# Designing a minibinder against an HNH endonuclease

Target, HNH endonuclease: MTEWREVVGYEGLYRVSEHGEVIGVIRKKIKKQFPNTSGYMSVGLCANGRQKNTTVHKIVALAFLDKAFESLEVNHIDGDKLNNHHSNLEWVTRLENLNHAKKMGLLRESTKVVAMPIDGSVGYFFVSINQAVKSGFNNGNIYNSINGKSPNHKGFNWAKVPSEMQIGEQP

Starting binder: MIEYELEGFNVKIEYLKDGEYEIEVYDDEGNLMMVEVFEIEVYSEYDLKLAAWMVVMMLKQRIKLQQ

Co-folded model of the target and the binder:
């Protein structure tokens, strides 16, 4: 039986499972999740008429893991930032999380792409083509959408992050 | 507050709290076209510019749907 707990700060509105699924209490509908520009899974939560896109790992960790003090950050134990099962998450110091910053620097040379849903909802940001492929998309079809050879791929319009947006020069 | 001009839109980014950023996109006439709040892990300006670009892409997709 899957355990569910209140989403901290959204009590009575949203609940989160031990696997990282998020459900709206009133509508009883599983919320769509999407990879963000930091490489993490995000979900849109609404309270008091305001919507915020919040990282799923923080939601899971706050609900299922004890936090010893406020400055701790969440680490993905297996290194897969999209795996938000509570057993894959731990609270760590910012120093312990330092390797994360180095990984982000190494990924800057990767081709980054976005998948924009045809319905206009929040898009998926993939830090590499390989991340998109692991999420179930086809490499050739992604490029066909980017290049205009087809209107979309799997209900998404695809775009590549322009190379001029890379931080290639140091001040 | 940080501002960008991206693909014909003006983007304003404001830090709120707890890693949350408010991103506002304006057209060339100054009309507010879109507002999003995202948690962003920021190590440099690059991360903010990526988020701004993402929101511009979302807006362009929504405009395309209206045509």
């Amino acid at each position: 039986m899957t355990e569910w707990r209140e989403v901290v700060g959204y009590e009575g509105l949203y609940r989160v499972s031990e696997h990282g699924e998020v459900i709206g209490v009133i509508r009883k509908k599983i919320k769509k999740q999407f990879p963000n520009t930091s490489g993490y899974m995000s979900v849109g939560l609404c309270a008091n008429g305001r919507q915020k896109n919040t990282t799923v790992h923080k939601i899971v960790a706050l609900a299922f893991l004890d936090k010893a003090f406020e400055s701790l950050e969440v680490n993905h134990i297996d290194g897969d930032k999209l795996n938000n099962h509570h057993s894959n998450l731990e609270w760590v110091t910012r120093l312990e999380n330092l390797n994360h910053a180095k990984k982000m620097g190494l990924l800057r040379e990767s081709t980054k792409v976005v998948a924009m849903p045809i319905d206009g909802s929040v898009g998926y940001f993939f830090v590499s083509i390989n991340q998109a492929v692991k999420s179930g998309f086809n490499n050739g079809n992604i490029y066909n959408s980017i290049n205009g050879k087809s209107p979309n791929h799997k209900g998404f319009n695809w775009a590549k992050v322009p190379s001029e947006m890379q931080i290639g020069e140091q001040p | 507050m940080i501002e960008y001009e991206l693909e014909g839109f003006n983007v304003k980014i404001e830090y709120l709290k707890d890693g949350e950023y408010e991103i506002e996109v304006y057209d060339d006439e100054g009309n507010l076209m879109m507002v999003e709040v995202f948690e962003i892990e920021v190590y440099s300006e690059y991360d903010l510019k990526l988020a701004a670009w993402m929101v511009v892409m979302m807006l362009k997709q929504r405009i395309k749907l209206q045509q």

All structures and outcomes below are predictions from a structural model, plausible but untested by experiment.

## The strand contact and the helix end

Round 1 edits the binder's Glu20 to Gly, on its third strand, where the glutamate lies against the target's Lys52 and forms a salt bridge with it. The edit is predicted to diminish binding, so the starting design remains the current lead. The variant cannot be placed reliably on the target. Glycine probably costs both the side-chain contact and some strand rigidity.

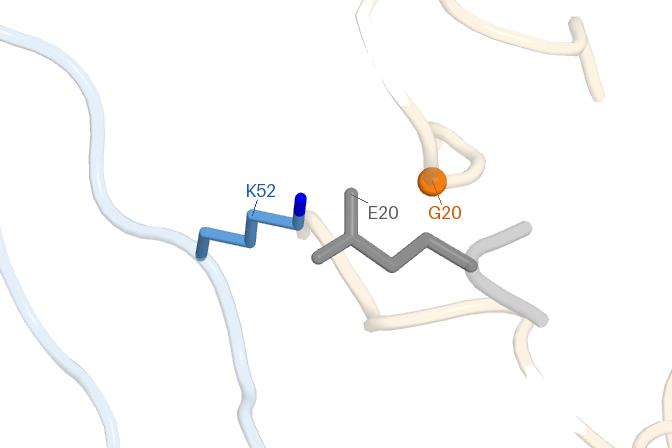
Glu20 to Gly beside target Lys52, with the old side chain in gray, the new residue in orange and the target in blue. In every panel, a dashed line is a polar contact in that particular model; the text follows the consensus of the predictions, so the two can differ.

Round 2 changes Leu65 to Asp near the end of the binder's helix, where leucine touches target Ile118 and Asp119. Predicted binding is essentially unchanged, and the edit is not kept. Asp65 still meets Asp119 but leaves Ile118, suggesting that this hydrophobic contact contributes little in the starting design.

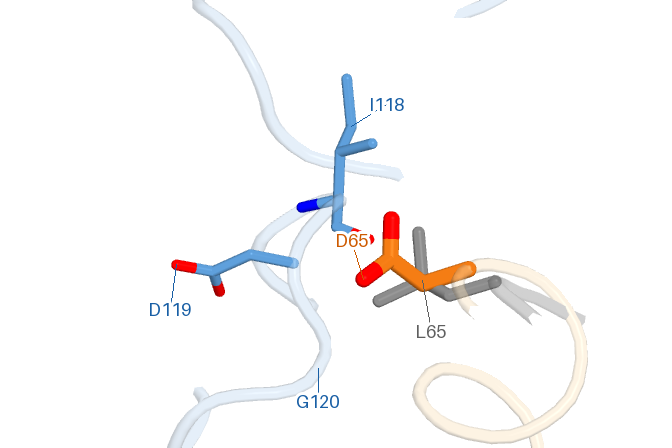
Leu65 to Asp, with target Ile118, Asp119 and Gly120.

## The paired strand and the helix face

Round 3 combines Val37 to Asn, Glu39 to Pro and Leu50 to Ile. On the binder's fourth strand, Val37 and Glu39 pair their backbones with that of target Asn53. Val37 also touches target Lys52, while Glu39 contacts Thr54, hydrogen-bonds to Thr55 and forms a salt bridge with Lys58. Leu50, on the helix, rests against target Thr37, Lys112, Phe125 and Val161.

Together the edits are predicted to destabilize the complex severely, and all are dropped. No dependable binding arrangement emerges. Proline lacks the backbone NH used in strand pairing and cannot form the salt bridge, making it a plausible culprit, though its effect is not isolated.

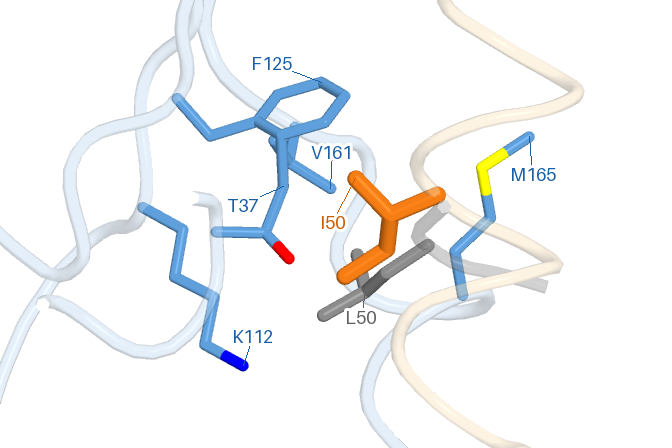
Leu50 to Ile, one of the combined edits, among target Thr37, Lys112, Phe125 and Val161.

Round 4 tries Leu50 to Ile alone, at the same patch around target Phe125. This is predicted to diminish binding, though less than the combination, and Leu50 stays. The binder's placement is again uncertain. Isoleucine branches next to the backbone, which may suit both the helix and the patch less well. The milder loss suggests that the strand edits add harm of their own in round 3.

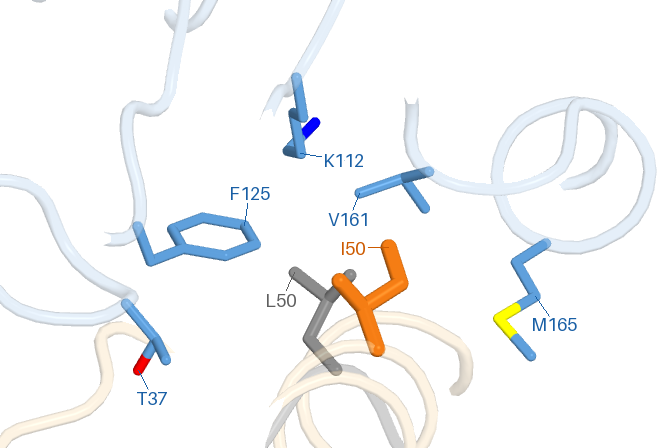
Leu50 to Ile alone, with target Thr37, Lys112, Phe125 and Val161.

In round 5, the edit is Met54 to Leu, a helical turn along, where methionine spans target Thr37, Val114, Gly123 and Phe125. The complex is predicted to be destabilized, so Met54 is retained. Leucine's contacts cannot be assigned with confidence, but its shorter, branched side chain probably cannot follow this surface as flexible methionine does.

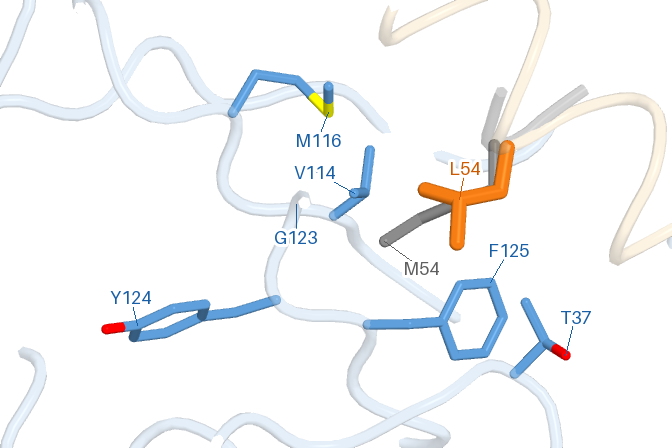
Met54 to Leu, facing target Thr37, Val114, Gly123 and Phe125.

Round 6 changes the binder's Leu50 to His, returning to the contact with target Thr37, Lys112, Phe125 and Val161. Diminished binding is predicted, and the edit is discarded. The model settles on no clear arrangement. A polar ring likely fits this mostly nonpolar contact poorly; taken with isoleucine, it suggests that both shape and hydrophobicity matter.

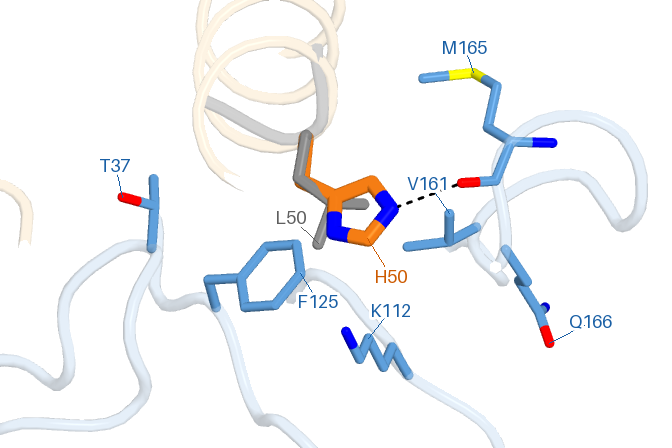
Leu50 to His, near target Thr37, Lys112, Phe125 and Val161.

Round 7 edits Trp53 to Met on the binder's helix, where the indole covers target Val114, Val161, Pro162 and Met165. The change is predicted to diminish binding sharply and is not adopted. No trustworthy bound structure results. Since methionine is also hydrophobic, the patch may need the broad, rigid face of a ring.

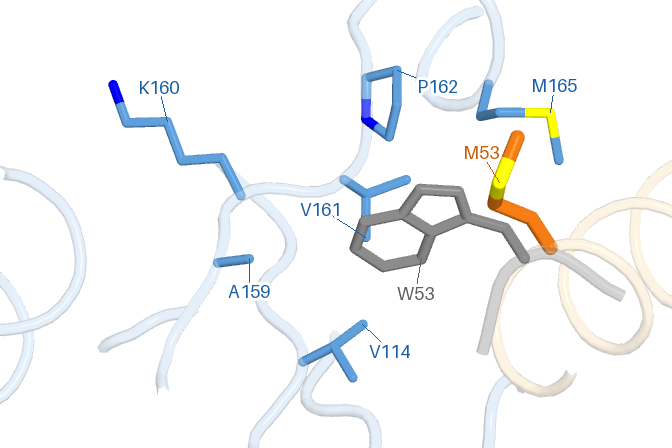
Trp53 to Met, with target Val114, Val161, Pro162 and Met165.

## The loop entering the helix

Round 8 pairs Tyr43 to His with Tyr46 to Gln. In the binder's loop, Tyr43 touches target His100 and Ala101; early in the helix, Tyr46 lies against target Arg108, Met165 and Gln166. The pair is predicted to destabilize the complex, so both tyrosines stay. The new contacts are uncertain. Lost aromatic surface could explain the result, but neither edit can be singled out.

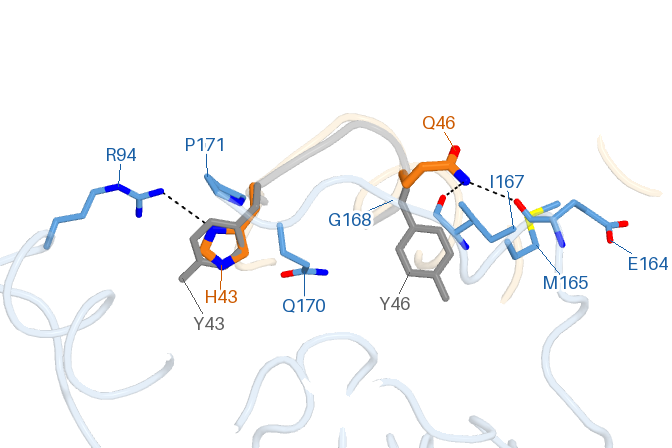
Tyr43 to His and Tyr46 to Gln, with target residues including Arg94, Glu164, Met165 and Ile167.

## The middle and far end of the helix

Round 9 changes the binder's Trp53 to Tyr, over target Val114, Val161, Pro162 and Met165. This edit is predicted to boost binding, and the variant becomes the current lead. Tyrosine keeps those contacts and adds a hydrogen bond to the backbone of target Lys160. Elsewhere, binder Met57 gains target Val114, while binder Asp18 and Leu50 lose Lys58 and Val161, respectively. A smaller ring may fit more comfortably while preserving the flat face that methionine lacks.

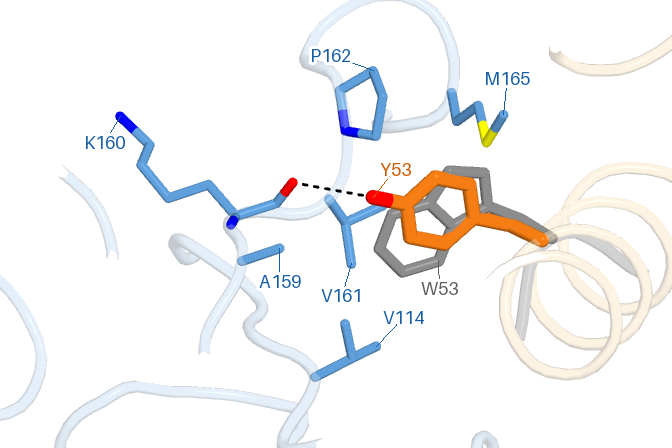
Trp53 to Tyr, with target Val114, Lys160, Val161, Pro162 and Met165.

Round 10 edits Gln61 to His, farther along the helix, where glutamine touches target Met116 and hydrogen-bonds to Asn157. Histidine is predicted to stabilize the complex and is carried forward. It sits against both residues and hydrogen-bonds to the backbone of target Pro117, so its advantage may lie in combining ring packing with polarity. Binder Tyr53 and Met57 lose contact with Val114, and Tyr53 gives up its Lys160 bond, which therefore seems dispensable.

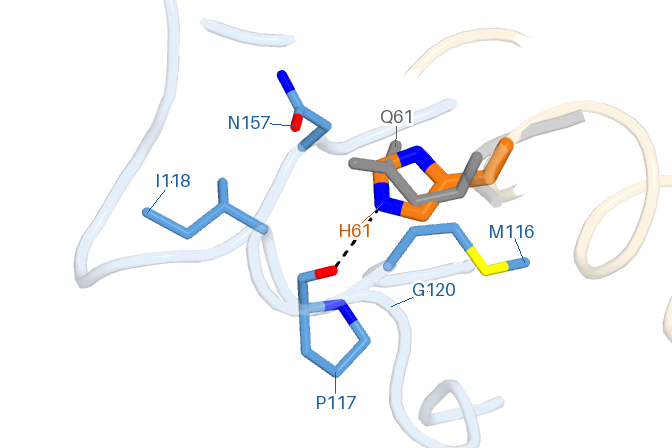
Gln61 to His, beside target Met116, Pro117 and Asn157.

Round 11 makes two helix edits, Glu45 to Tyr and His61 to Asn. Glu45 has no consistent target partner, whereas His61 engages Met116, Pro117 and Asn157. The prediction is diminished binding, and the current lead stands. Tyr45 finds no lasting contact either. Asn61 keeps Met116 and the Pro117 bond but loses Asn157, while binder Met57 gains Met116. Losing the ring's packing is a plausible cause, although Tyr45 may contribute.

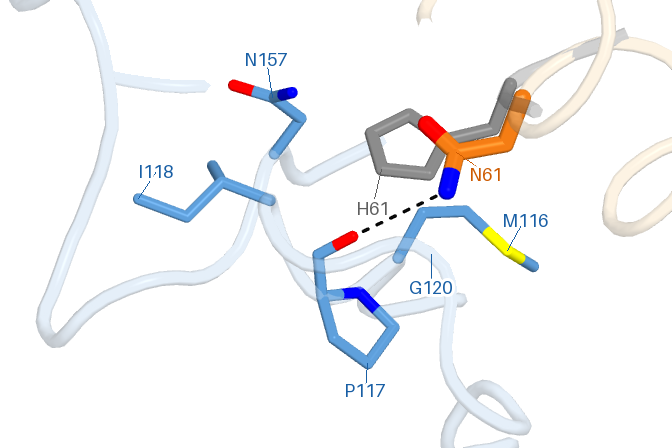
His61 to Asn, beside target Met116, Pro117 and Asn157.

## The sheet and its neighbors

Round 12 changes Glu5 to Ser on the binder's first strand, which only grazes target Gly168. Predicted stability stays about level, and Glu5 is kept. Serine grazes the same residue, and binder Glu39 gains a backbone hydrogen bond to target Asn36. Position 5 is probably too peripheral to matter much.

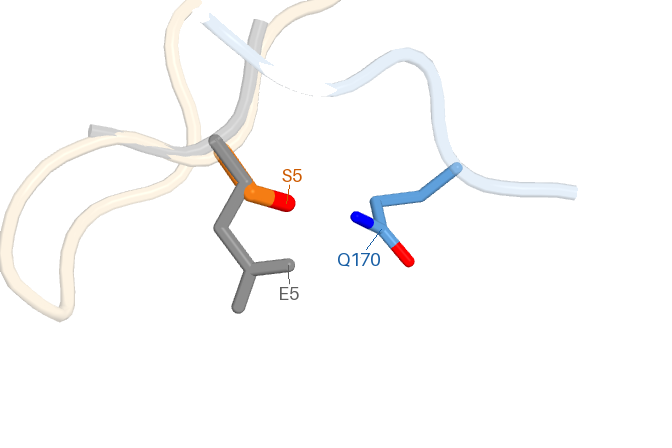
Glu5 to Ser, shown with target Gln170.

Round 13 combines Phe38 to Glu, on the strand against target Asn53, with Tyr53 to Phe, on the helix against target Val161 and Pro162. The pair is predicted to boost binding, and both join the current lead. Each keeps its predecessor's partners. Nearby contacts shuffle: binder Met58 trades target Val122 for Gly123, and binder Met57 replaces Met54 against target Met116. These shifts do not clearly explain the gain or reveal which edit supplies it.

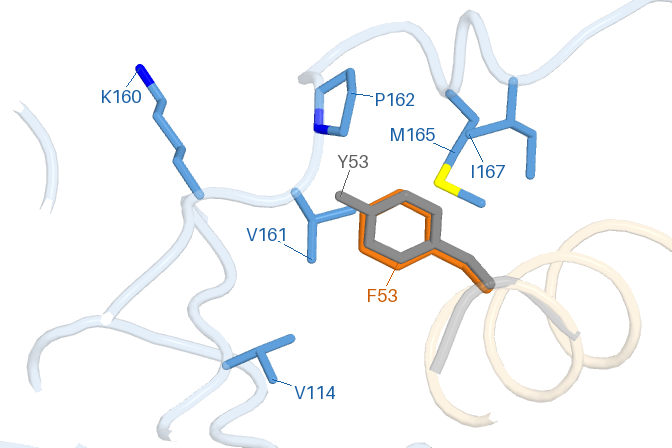
Tyr53 to Phe, with target Val114, Val161, Pro162 and Met165.

Round 14 edits Glu20 to Trp and Glu22 to Ile on the third strand, plus Ile40 to Leu in a loop. Glu20 holds the salt bridge to target Lys52, Glu22 has no regular partner, and Ile40 brushes target Ser38. The set is predicted to stabilize the complex and is adopted.

Trp20 stretches across target Lys52, Asn53 and Thr54. Ile22 lightly meets target Arg50, Leu40 skims Thr37 and Ser38, and binder Phe53 gains Val114 and Met165. Broad packing may more than replace the salt bridge, something glycine cannot offer, but the edits are not tested separately.

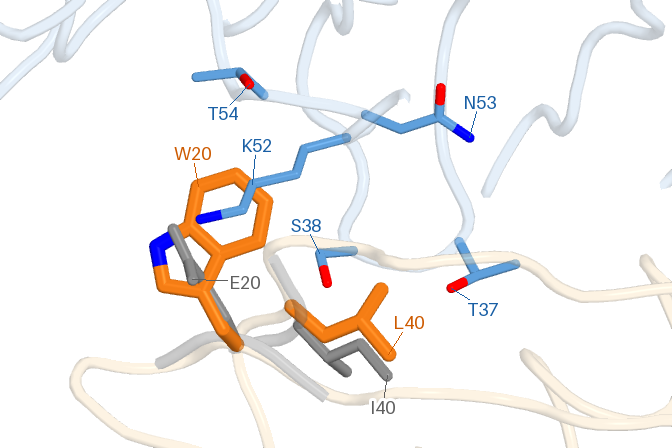
Glu20 to Trp and Ile40 to Leu, with target Thr37, Ser38, Lys52, Asn53 and Thr54.

Round 15 changes the binder's Leu40 to Thr, at that faint contact with target Thr37 and Ser38. Binding is predicted to diminish greatly, so leucine remains. The variant has no reliable placement, and so light a contact hardly explains the loss. Leucine may instead support the binder's own fold between strand and helix.

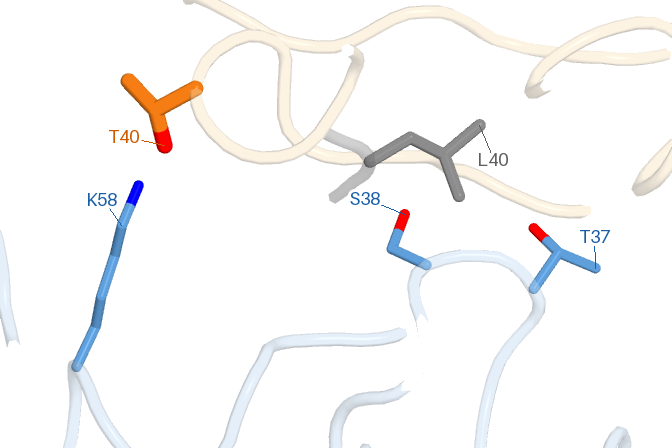
Leu40 to Thr, overlaid on the earlier design's pose near target Thr37, Ser38 and Lys58.

## The helix face and the interface edges

Round 16 edits the binder's Phe53 to Asn, where the ring covers target Val114, Val161, Pro162 and Met165. This is predicted to destabilize the complex heavily and is rejected. The model offers no convincing bound structure. A small polar amide probably cannot cover this hydrophobic patch, consistent with a preference for aromatic rings.

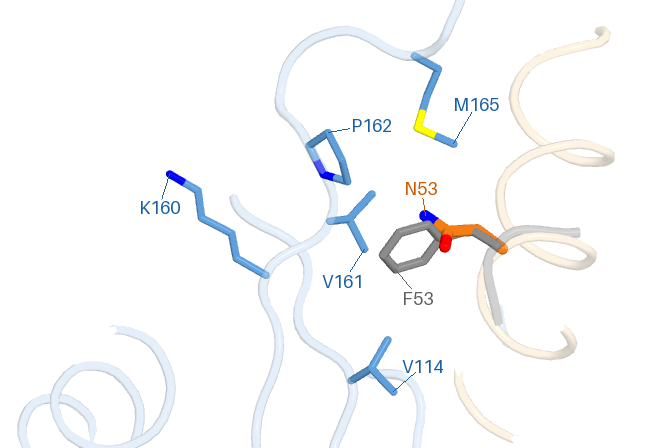
Phe53 to Asn, overlaid on the earlier design's pose with target Val114, Val161, Pro162 and Met165.

Round 17 pairs Glu36 to Gln with Leu65 to Ser. On the fourth strand, Glu36 hydrogen-bonds to target Asn53; at the helix end, Leu65 touches target Ile118. The edits are predicted to diminish binding steeply, and neither is kept. Gln36 only brushes Asn53, Ser65 makes no persistent contact, and binder Phe53, Met57 and Met58 each lose some packing. The earlier tolerance of Asp65 points toward Glu36 as the more sensitive site, but that comparison involves a different substitution in a different design.

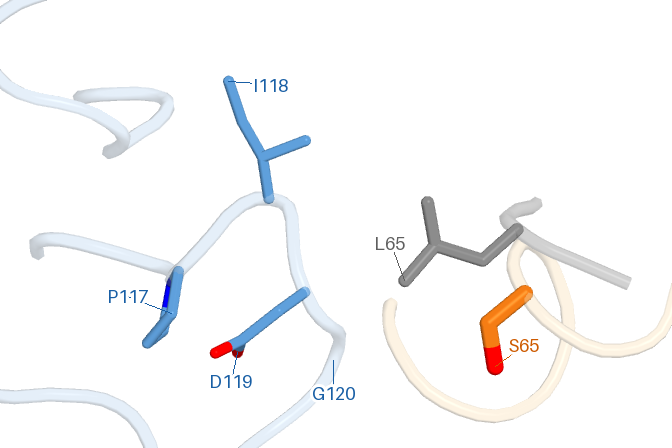
Leu65 to Ser, beside target Pro117, Ile118, Asp119 and Gly120.

## The whole interface

The best design comes from round 14 and is predicted to bind far better than the start. It carries Glu20 to Trp, Glu22 to Ile, Phe38 to Glu, Ile40 to Leu, Trp53 to Phe and Gln61 to His.

Final binder: MIEYELEGFNVKIEYLKDGWYIIEVYDDEGNLMMVEVEELEVYSEYDLKLAAFMVVMMLKHRIKLQQ

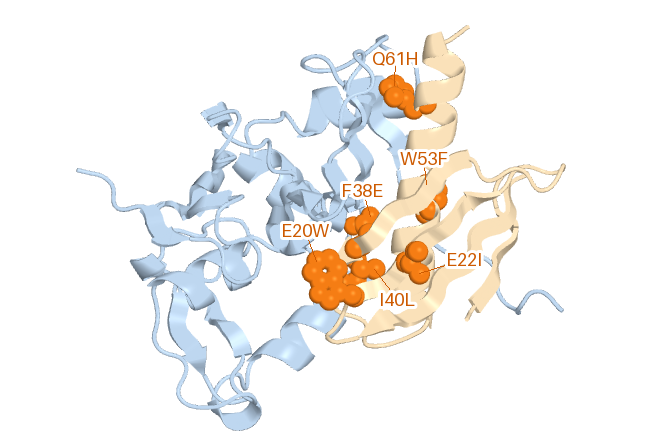
The final complex, with the target in pale blue, the binder in pale orange and side chains that differ from the start as orange spheres.

The predictions favor a binder that pairs a strand with target Asn53 and lays a hydrophobic helix face over Val114, Met116, Phe125 and Val161. On the binder's sheet, they favor intact backbone pairing at Val37 and Glu39, polar contacts from Glu36 and Glu39, and a substantial side chain at position 20, with tryptophan in the best combination. On the helix, they favor leucine at 50, a compact aromatic ring at 53, flexible methionine at 54 and histidine at 61. Between sheet and helix face, they favor hydrophobic Leu40 and keeping the Tyr43 and Tyr46 pair.

The predictions argue against glycine at 20, threonine at 40, nonaromatic residues at 53 and probably proline in the paired strand. Even conservative hydrophobic swaps at 50 and 54 are expected to weaken binding.